# Substitutions in a nanobody against a Hymenobacter protein

The target is an ASCH/PUA domain-containing protein from Hymenobacter.

Target sequence: MTTSLTSYSDAIAPQFQITDPTHRQTHDLKTWPECFAAVKAGNKPFDVRRNEENFQVGDLLMLREFDPDTEQYTGRTITRWVSYVLQGGLFGVQPDWCVLGFSELAPIPTGMTDIRLW

Starting nanobody, numbered sequentially: QVQLVESGGGSVQAGGSLRLSCAASGNTYRILTMGWFRQAPGKEREGVAALDRVGGNTYYADSVKGRFTVSLDNAKNTVYLQMNSLKPEDTALYYCAAPLTLDTDTLFEPGEYSYWGQGTQVTVSA

In silico complex, binder last:
Amino acid sequence: MTTSLTSYSDAIAPQFQITDPTHRQTHDLKTWPECFAAVKAGNKPFDVRRNEENFQVGDLLMLREFDPDTEQYTGRTITRWVSYVLQGGLFGVQPDWCVLGFSELAPIPTGMTDIRLW
Amino acid sequence: QVQLVESGGGSVQAGGSLRLSCAASGNTYRILTMGWFRQAPGKEREGVAALDRVGGNTYYADSVKGRFTVSLDNAKNTVYLQMNSLKPEDTALYYCAAPLTLDTDTLFEPGEYSYWGQGTQVTVSA
Repeated sequence: MTTSLTSYSDAIAPQFQITDPTHRQTHDLKTWPECFAAVKAGNKPFDVRRNEENFQVGDLLMLREFDPDTEQYTGRTITRWVSYVLQGGLFGVQPDWCVLGFSELAPIPTGMTDIRLW
Repeated sequence: QVQLVESGGGSVQAGGSLRLSCAASGNTYRILTMGWFRQAPGKEREGVAALDRVGGNTYYADSVKGRFTVSLDNAKNTVYLQMNSLKPEDTALYYCAAPLTLDTDTLFEPGEYSYWGQGTQVTVSA
């Protein structure tokens, strides 16, 4: 499946559309204070973790600040929308892992091109 | 885009009740939080109440706790503000608003909200 200008990123496009909010998955992510602060500041627009929850573009991440010293959630929460999923198995990312790109804006409810090469 | 339209404002005597409505239309799946703000003449816009659609939590300014209740009708994409035991100091132009994201630290910060209604006037006479 190629075109005259096909690149690797063009050939691999995880397609996900959000047409009904009731079908969007929500993921609760325990987030250490340093990571929480970095995400909130806009300095850490990604996360690396096992893809045990079948993360998809358009899913909602509830990043809940968790203080490991008190072993309690602080009550601080921010949301981010998964905008990109780099599935592991390439580029040194282990096969069961993924890199989640996320943003404050919900992605457009059409297919998105997955760019796995820089 | 999202459009927000408030209704239900009016005049009432102190101790009375009003229910405000905020109907949302457009691409509403992005609305995770709805906030109510108010602005009295000569005052800055202040947060009154907010509702988190994802967790179902509600939040209130100290000045209205116990008197105001925010609720949601998902089927109608409408948020309500039930205002009981109204006082003359509740007189204001009331706005509903929606941010782009949920951040519990900024629920009552008007600068964090991207979509605003035109407002509905509430007047409480002594």

All structures and outcomes here are computed, so each effect on binding is a model's informed guess and not a measurement.

## 1. Y29L+D103M

How does the starting design respond to Y29L in CDR1 plus D103M in CDR3?

Result: The mutant comes out behind in the prediction, with no reliable pose. Originally, Y29 rests against target P21 and A106 and hydrogen-bonds to the P107 backbone, while D103 forms a salt bridge with target K40. Leucine lacks the hydroxyl and methionine the charge, so either could be responsible.

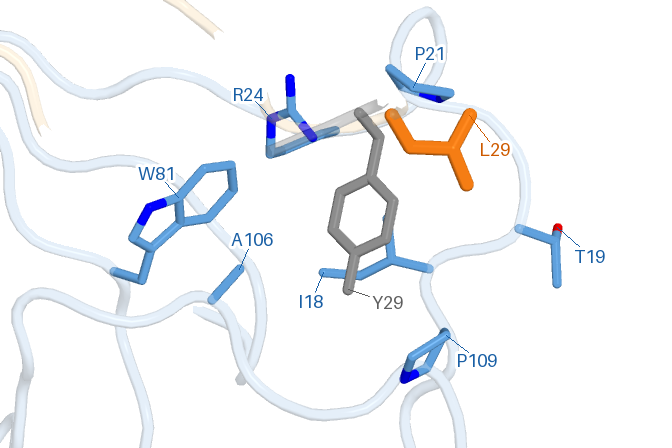
Y29L near target P21 and A106, with the old side chain gray, the new one orange and target residues blue. Dashes in these pictures mark polar contacts in a single prediction; the text goes by what most predictions agree on, which may be fewer bonds.

## 2. D105V

What does D105V do in CDR3?

Result: It falls behind, and the model cannot place it confidently. D105 forms salt bridges with target K40 and R76. Valine presumably leaves both positive charges without that partner.

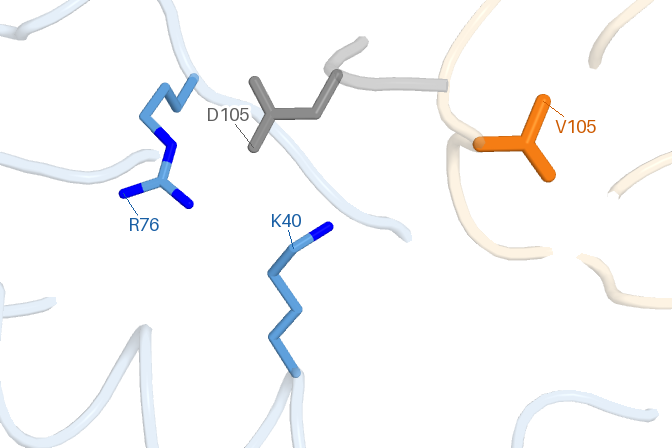
D105V beside target K40 and R76.

## 3. L102G

How does L102G fare in the same loop?

Result: The prediction puts it behind, without a dependable pose. L102 packs against target T79, and their backbones hydrogen-bond. Glycine could keep the backbone bond, but probably sacrifices packing and loosens the loop.

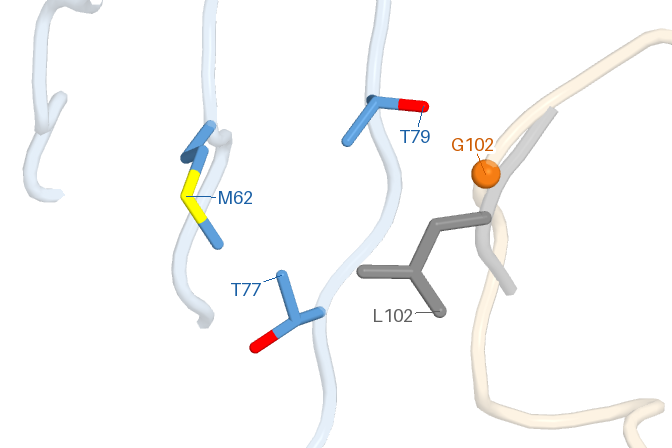
L102G near target M62, T77 and T79.

## 4. T104H

What happens with T104H in CDR3?

Result: This mutant ranks behind, its placement uncertain. Both the backbone and side chain of T104 hydrogen-bond to the backbone of target T77. A bulky histidine ring likely cannot reproduce the short reach of threonine's hydroxyl.

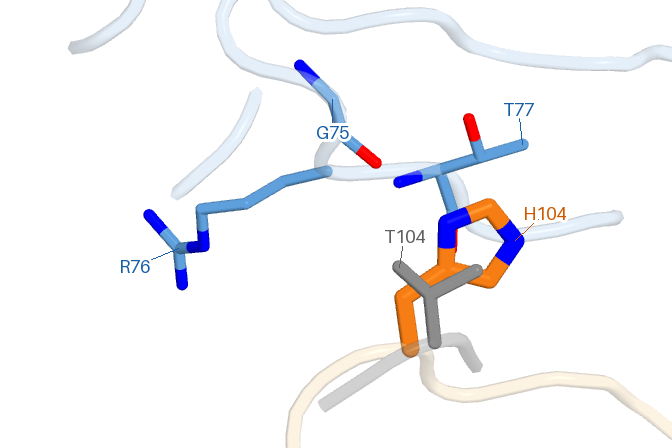
T104H beside target G75, R76 and T77.

## 5. R30K

What follows from R30K in CDR1?

Result: It comes out about level, so the starting sequence remains the working design. R30 lies against target A106, whereas lysine finds no lasting contact in a shifted pose. The arginine's contact seems to contribute little.

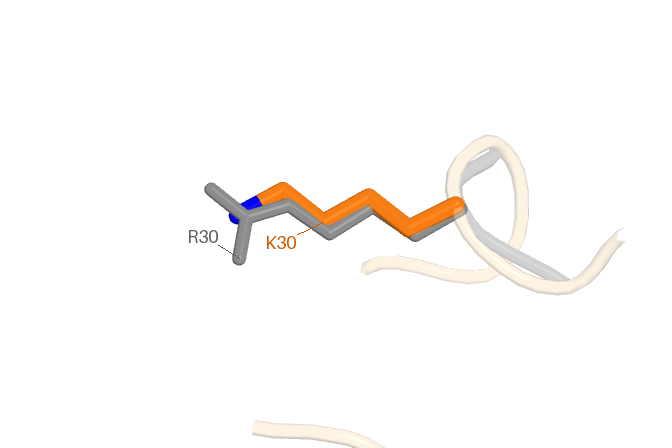
R30K, with no target residue near enough to be drawn.

## 6. Y29F+L102R

How do Y29F in CDR1 and L102R in CDR3 fare together?

Result: The pair lands behind, with no trustworthy pose. Phenylalanine keeps the ring but lacks the hydroxyl available to bond with target P107. Arginine puts a charge where leucine packed against target T79. This mutant cannot separate the two effects.

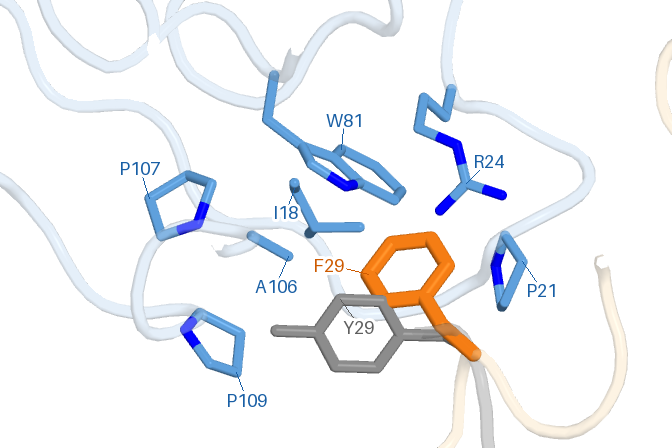
Y29F near target P21, A106 and P107.

## 7. D103T

What does D103T do in CDR3?

Result: Threonine comes out behind, and the pose is unresolved. D103 packs against target I78 as well as pairing with K40. Threonine is similar in size but neutral, which suggests that the charge matters.

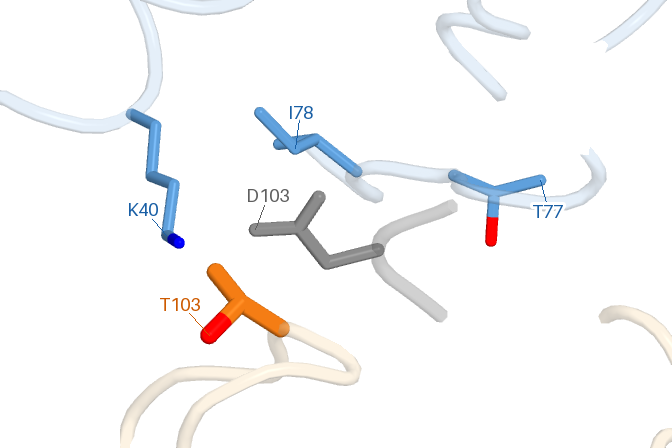
D103T near target K40, T77 and I78.

## 8. L100S+D105V

What if CDR3 carries both L100S and D105V?

Result: The mutant trails the working design and has no convincing pose. Serine shortens a side chain that packed against target L105, and valine removes the charge facing target K40 and R76. D105V already falls behind alone, so the cost of L100S is unknown.

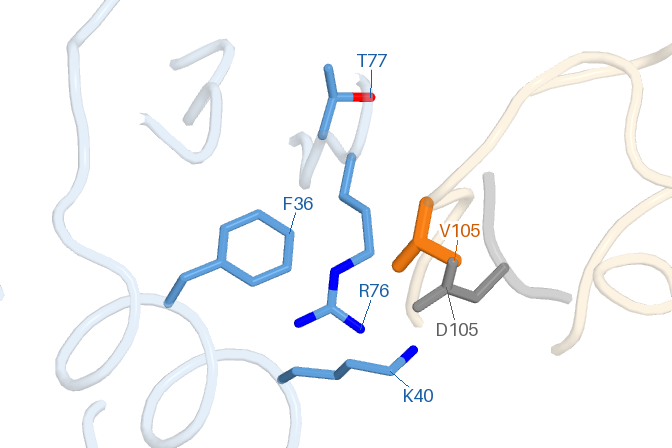
D105V near target F36, K40 and R76.

## 9. R30H

How does R30H compare in CDR1?

Result: It comes out ahead in the prediction and becomes the working design. Arginine touched target A106, while histidine packs against target W81. A compact ring may suit this tryptophan better than the long, charged chains of arginine and lysine.

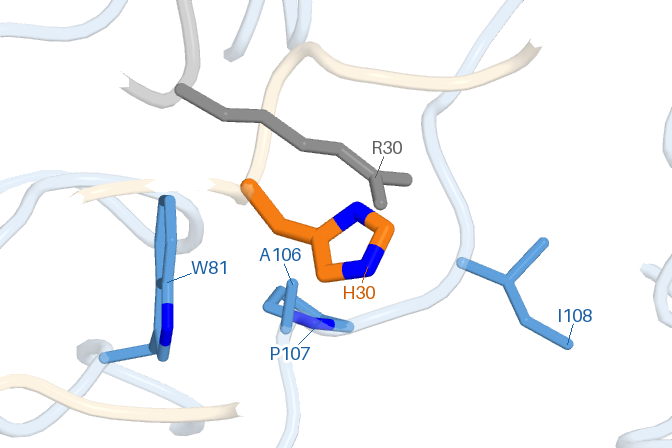
R30H near target W81 and A106.

## 10. V54G+S114D

What do V54G in CDR2 and S114D in CDR3 do?

Result: Together they fall behind, leaving the pose in doubt. Glycine removes the side chain that packed against target L60 and M62. S114 had no regular target contact, so any effect of aspartate may be indirect.

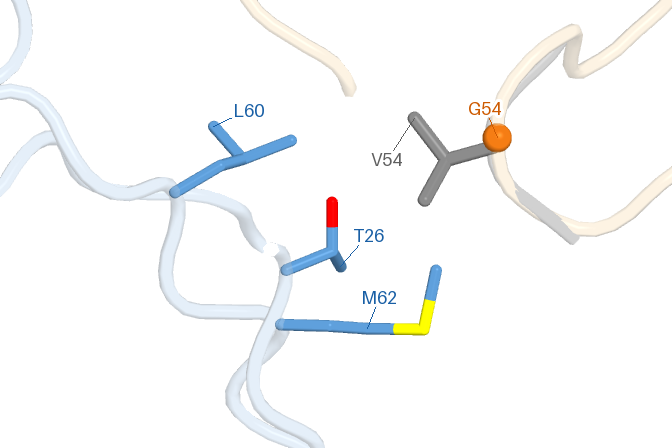
V54G near target T26, L60 and M62.

## 11. V54G+P99A

And if V54G is paired with P99A in CDR3?

Result: This mutant moves ahead, and both substitutions join the working design. The pose shifts, and G54 only grazes target T26, L60 and M62. Binder R53 now packs against target L117, though it also nears the like charge of R24. Position 99 has no stable contact as proline or alanine.

Greater loop freedom might allow the new fit, but neither substitution is tested alone. Since V54G appears in both this mutant and the previous one, its outcome evidently depends on its partner.

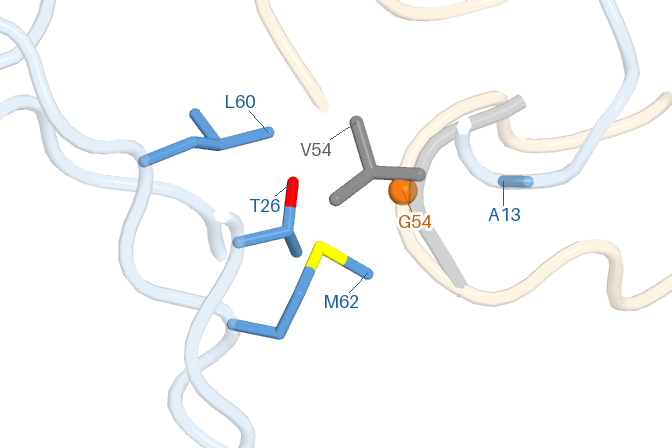
V54G near target A13, T26, L60 and M62.

## 12. I31Y+N57L

What comes of I31Y in CDR1 with N57L in CDR2?

Result: The prediction places them behind. I31 packed against target L117, but tyrosine holds no contact, and L57 merely brushes target M62 where asparagine had no steady partner. In the shifted pose, R53 leaves target L117 and R24, G54 hydrogen-bonds to target T26, and T101 packs against target T79. Lost packing may outweigh the gains, though either substitution could cause it.

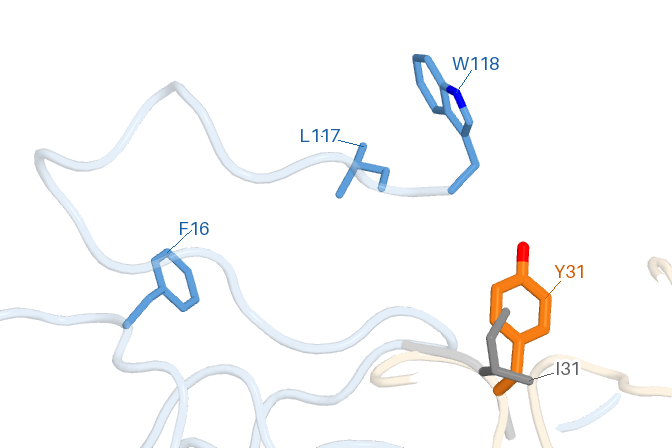
I31Y near target F16, L117 and W118.

## 13. H30R+D105S

How does H30R in CDR1 fare with D105S in CDR3?

Result: The mutant comes out far behind. Either residue at position 30 lies against target A106 here. Serine, however, hardly reaches target K40 and loses both salt bridges. As the pose moves, L102 loses a hydrogen bond to target T79 and R53 leaves target L117. The missing charge is a likely cause, but undoing the favorable R30H may add to the cost.

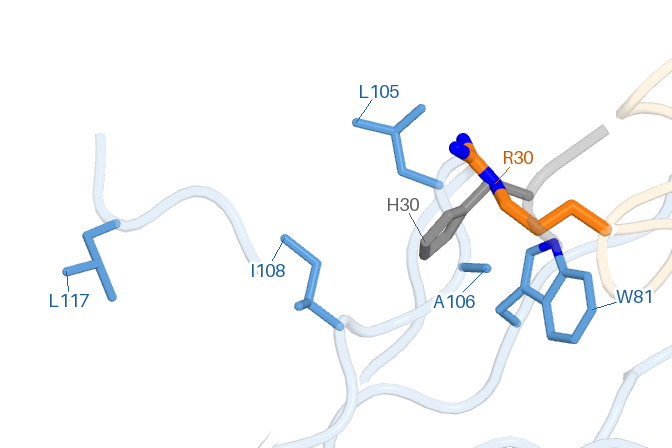
H30R near target W81, L105 and A106.

## 14. D105W

What does D105W do in CDR3?

Result: It drops far behind, with no credible pose. Tryptophan adds bulk but cannot form aspartate's salt bridges with target K40 and R76. Valine, serine and tryptophan differ greatly in size, so the missing negative charge best explains their shared pattern.

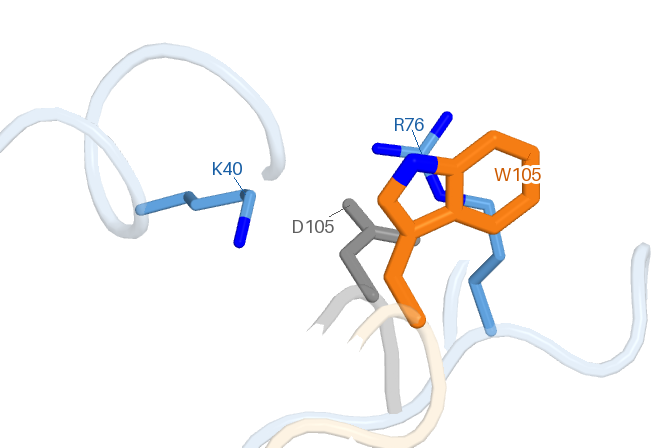
D105W beside target K40 and R76.

## 15. Y29F

How does Y29F fare alone in CDR1?

Result: It comes out roughly even and is not kept. In the working design, Y29 packs against target R24, W81, M112, I115 and L117. After a shift in pose, F29 rests on target P21 and R24, and its backbone hydrogen-bonds to R24. H30 gains target W81, while R53 leaves target L117 and R24.

The hydroxyl appears dispensable here. That casts suspicion on L102R in mutant 6, although the surrounding sequence differed.

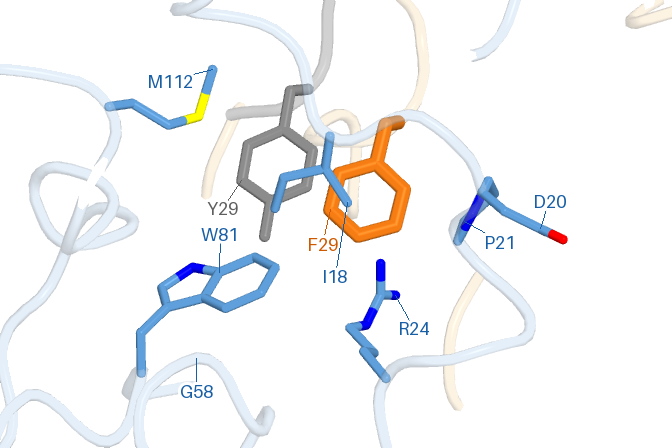
Y29F near target P21, R24 and W81.

## 16. L102F

What happens with L102F in CDR3?

Result: Phenylalanine comes out ahead and enters the working design. Leucine packed against target M62 and T79, whereas the ring lies against T77 and T79 and keeps the backbone pairing with T79, though another hydrogen bond to that residue goes. The pose shifts, G54 gains a backbone hydrogen bond to target T26, and R53 leaves target L117. A broad, uncharged ring plausibly covers the two threonines in a way that glycine and arginine would not.

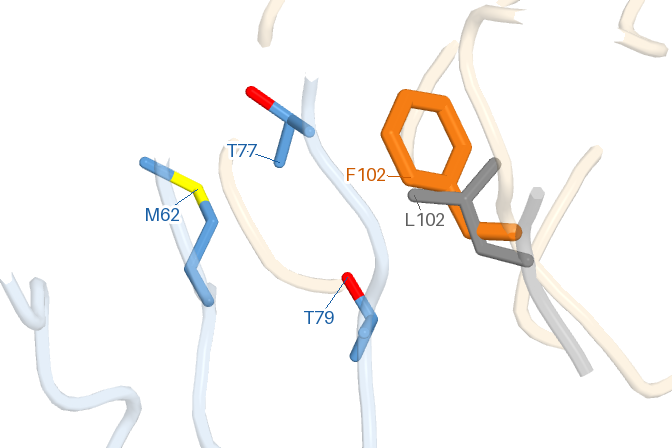
L102F near target M62, T77 and T79.

## What this target wants

The best design carries R30H+V54G+P99A+L102F. It comes out far ahead of the start in the prediction, with a confidently modelled interface.

Final sequence: QVQLVESGGGSVQAGGSLRLSCAASGNTYHILTMGWFRQAPGKEREGVAALDRGGGNTYYADSVKGRFTVSLDNAKNTVYLQMNSLKPEDTALYYCAAALTFDTDTLFEPGEYSYWGQGTQVTVSA

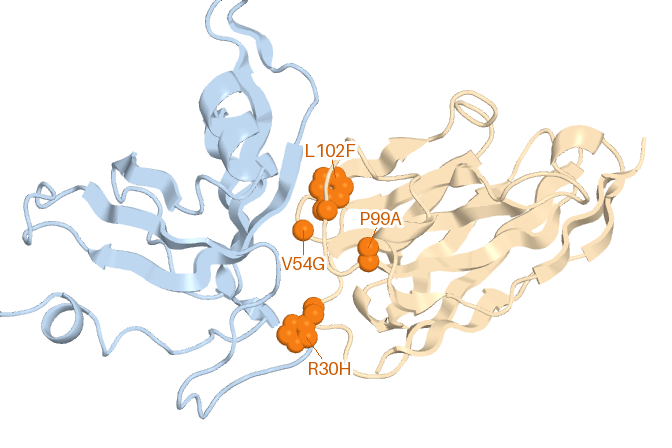
The final complex, with the target pale blue, the binder pale orange and the side chains that differ from the start as orange spheres.

The predictions favor a CDR3 that pairs with the target strand from T77 to T79. Binder position 102 suits a large hydrophobic side chain, with phenylalanine the best tried, and position 104 suits threonine, whose hydroxyl reaches the target backbone. Aspartates at 103 and 105 meet target K40, and D105 also pairs with target R76.

Around this core, the modelled interface relies on packing. Binder Y29 rests on target P21 and W81, L32 on target L60, T79 and W81, and L100 on target L105, while I31 and R53 meet target W118. Position 29 accepts either tyrosine or phenylalanine, and position 30 favors histidine, although its partner varies between target W81 and A106. Glycine at 54 is favored only in combination, here with alanine at 99.

Above all, the predictions argue against neutralizing either aspartate, stripping the side chain from position 102, or putting a bulky residue such as histidine at 104.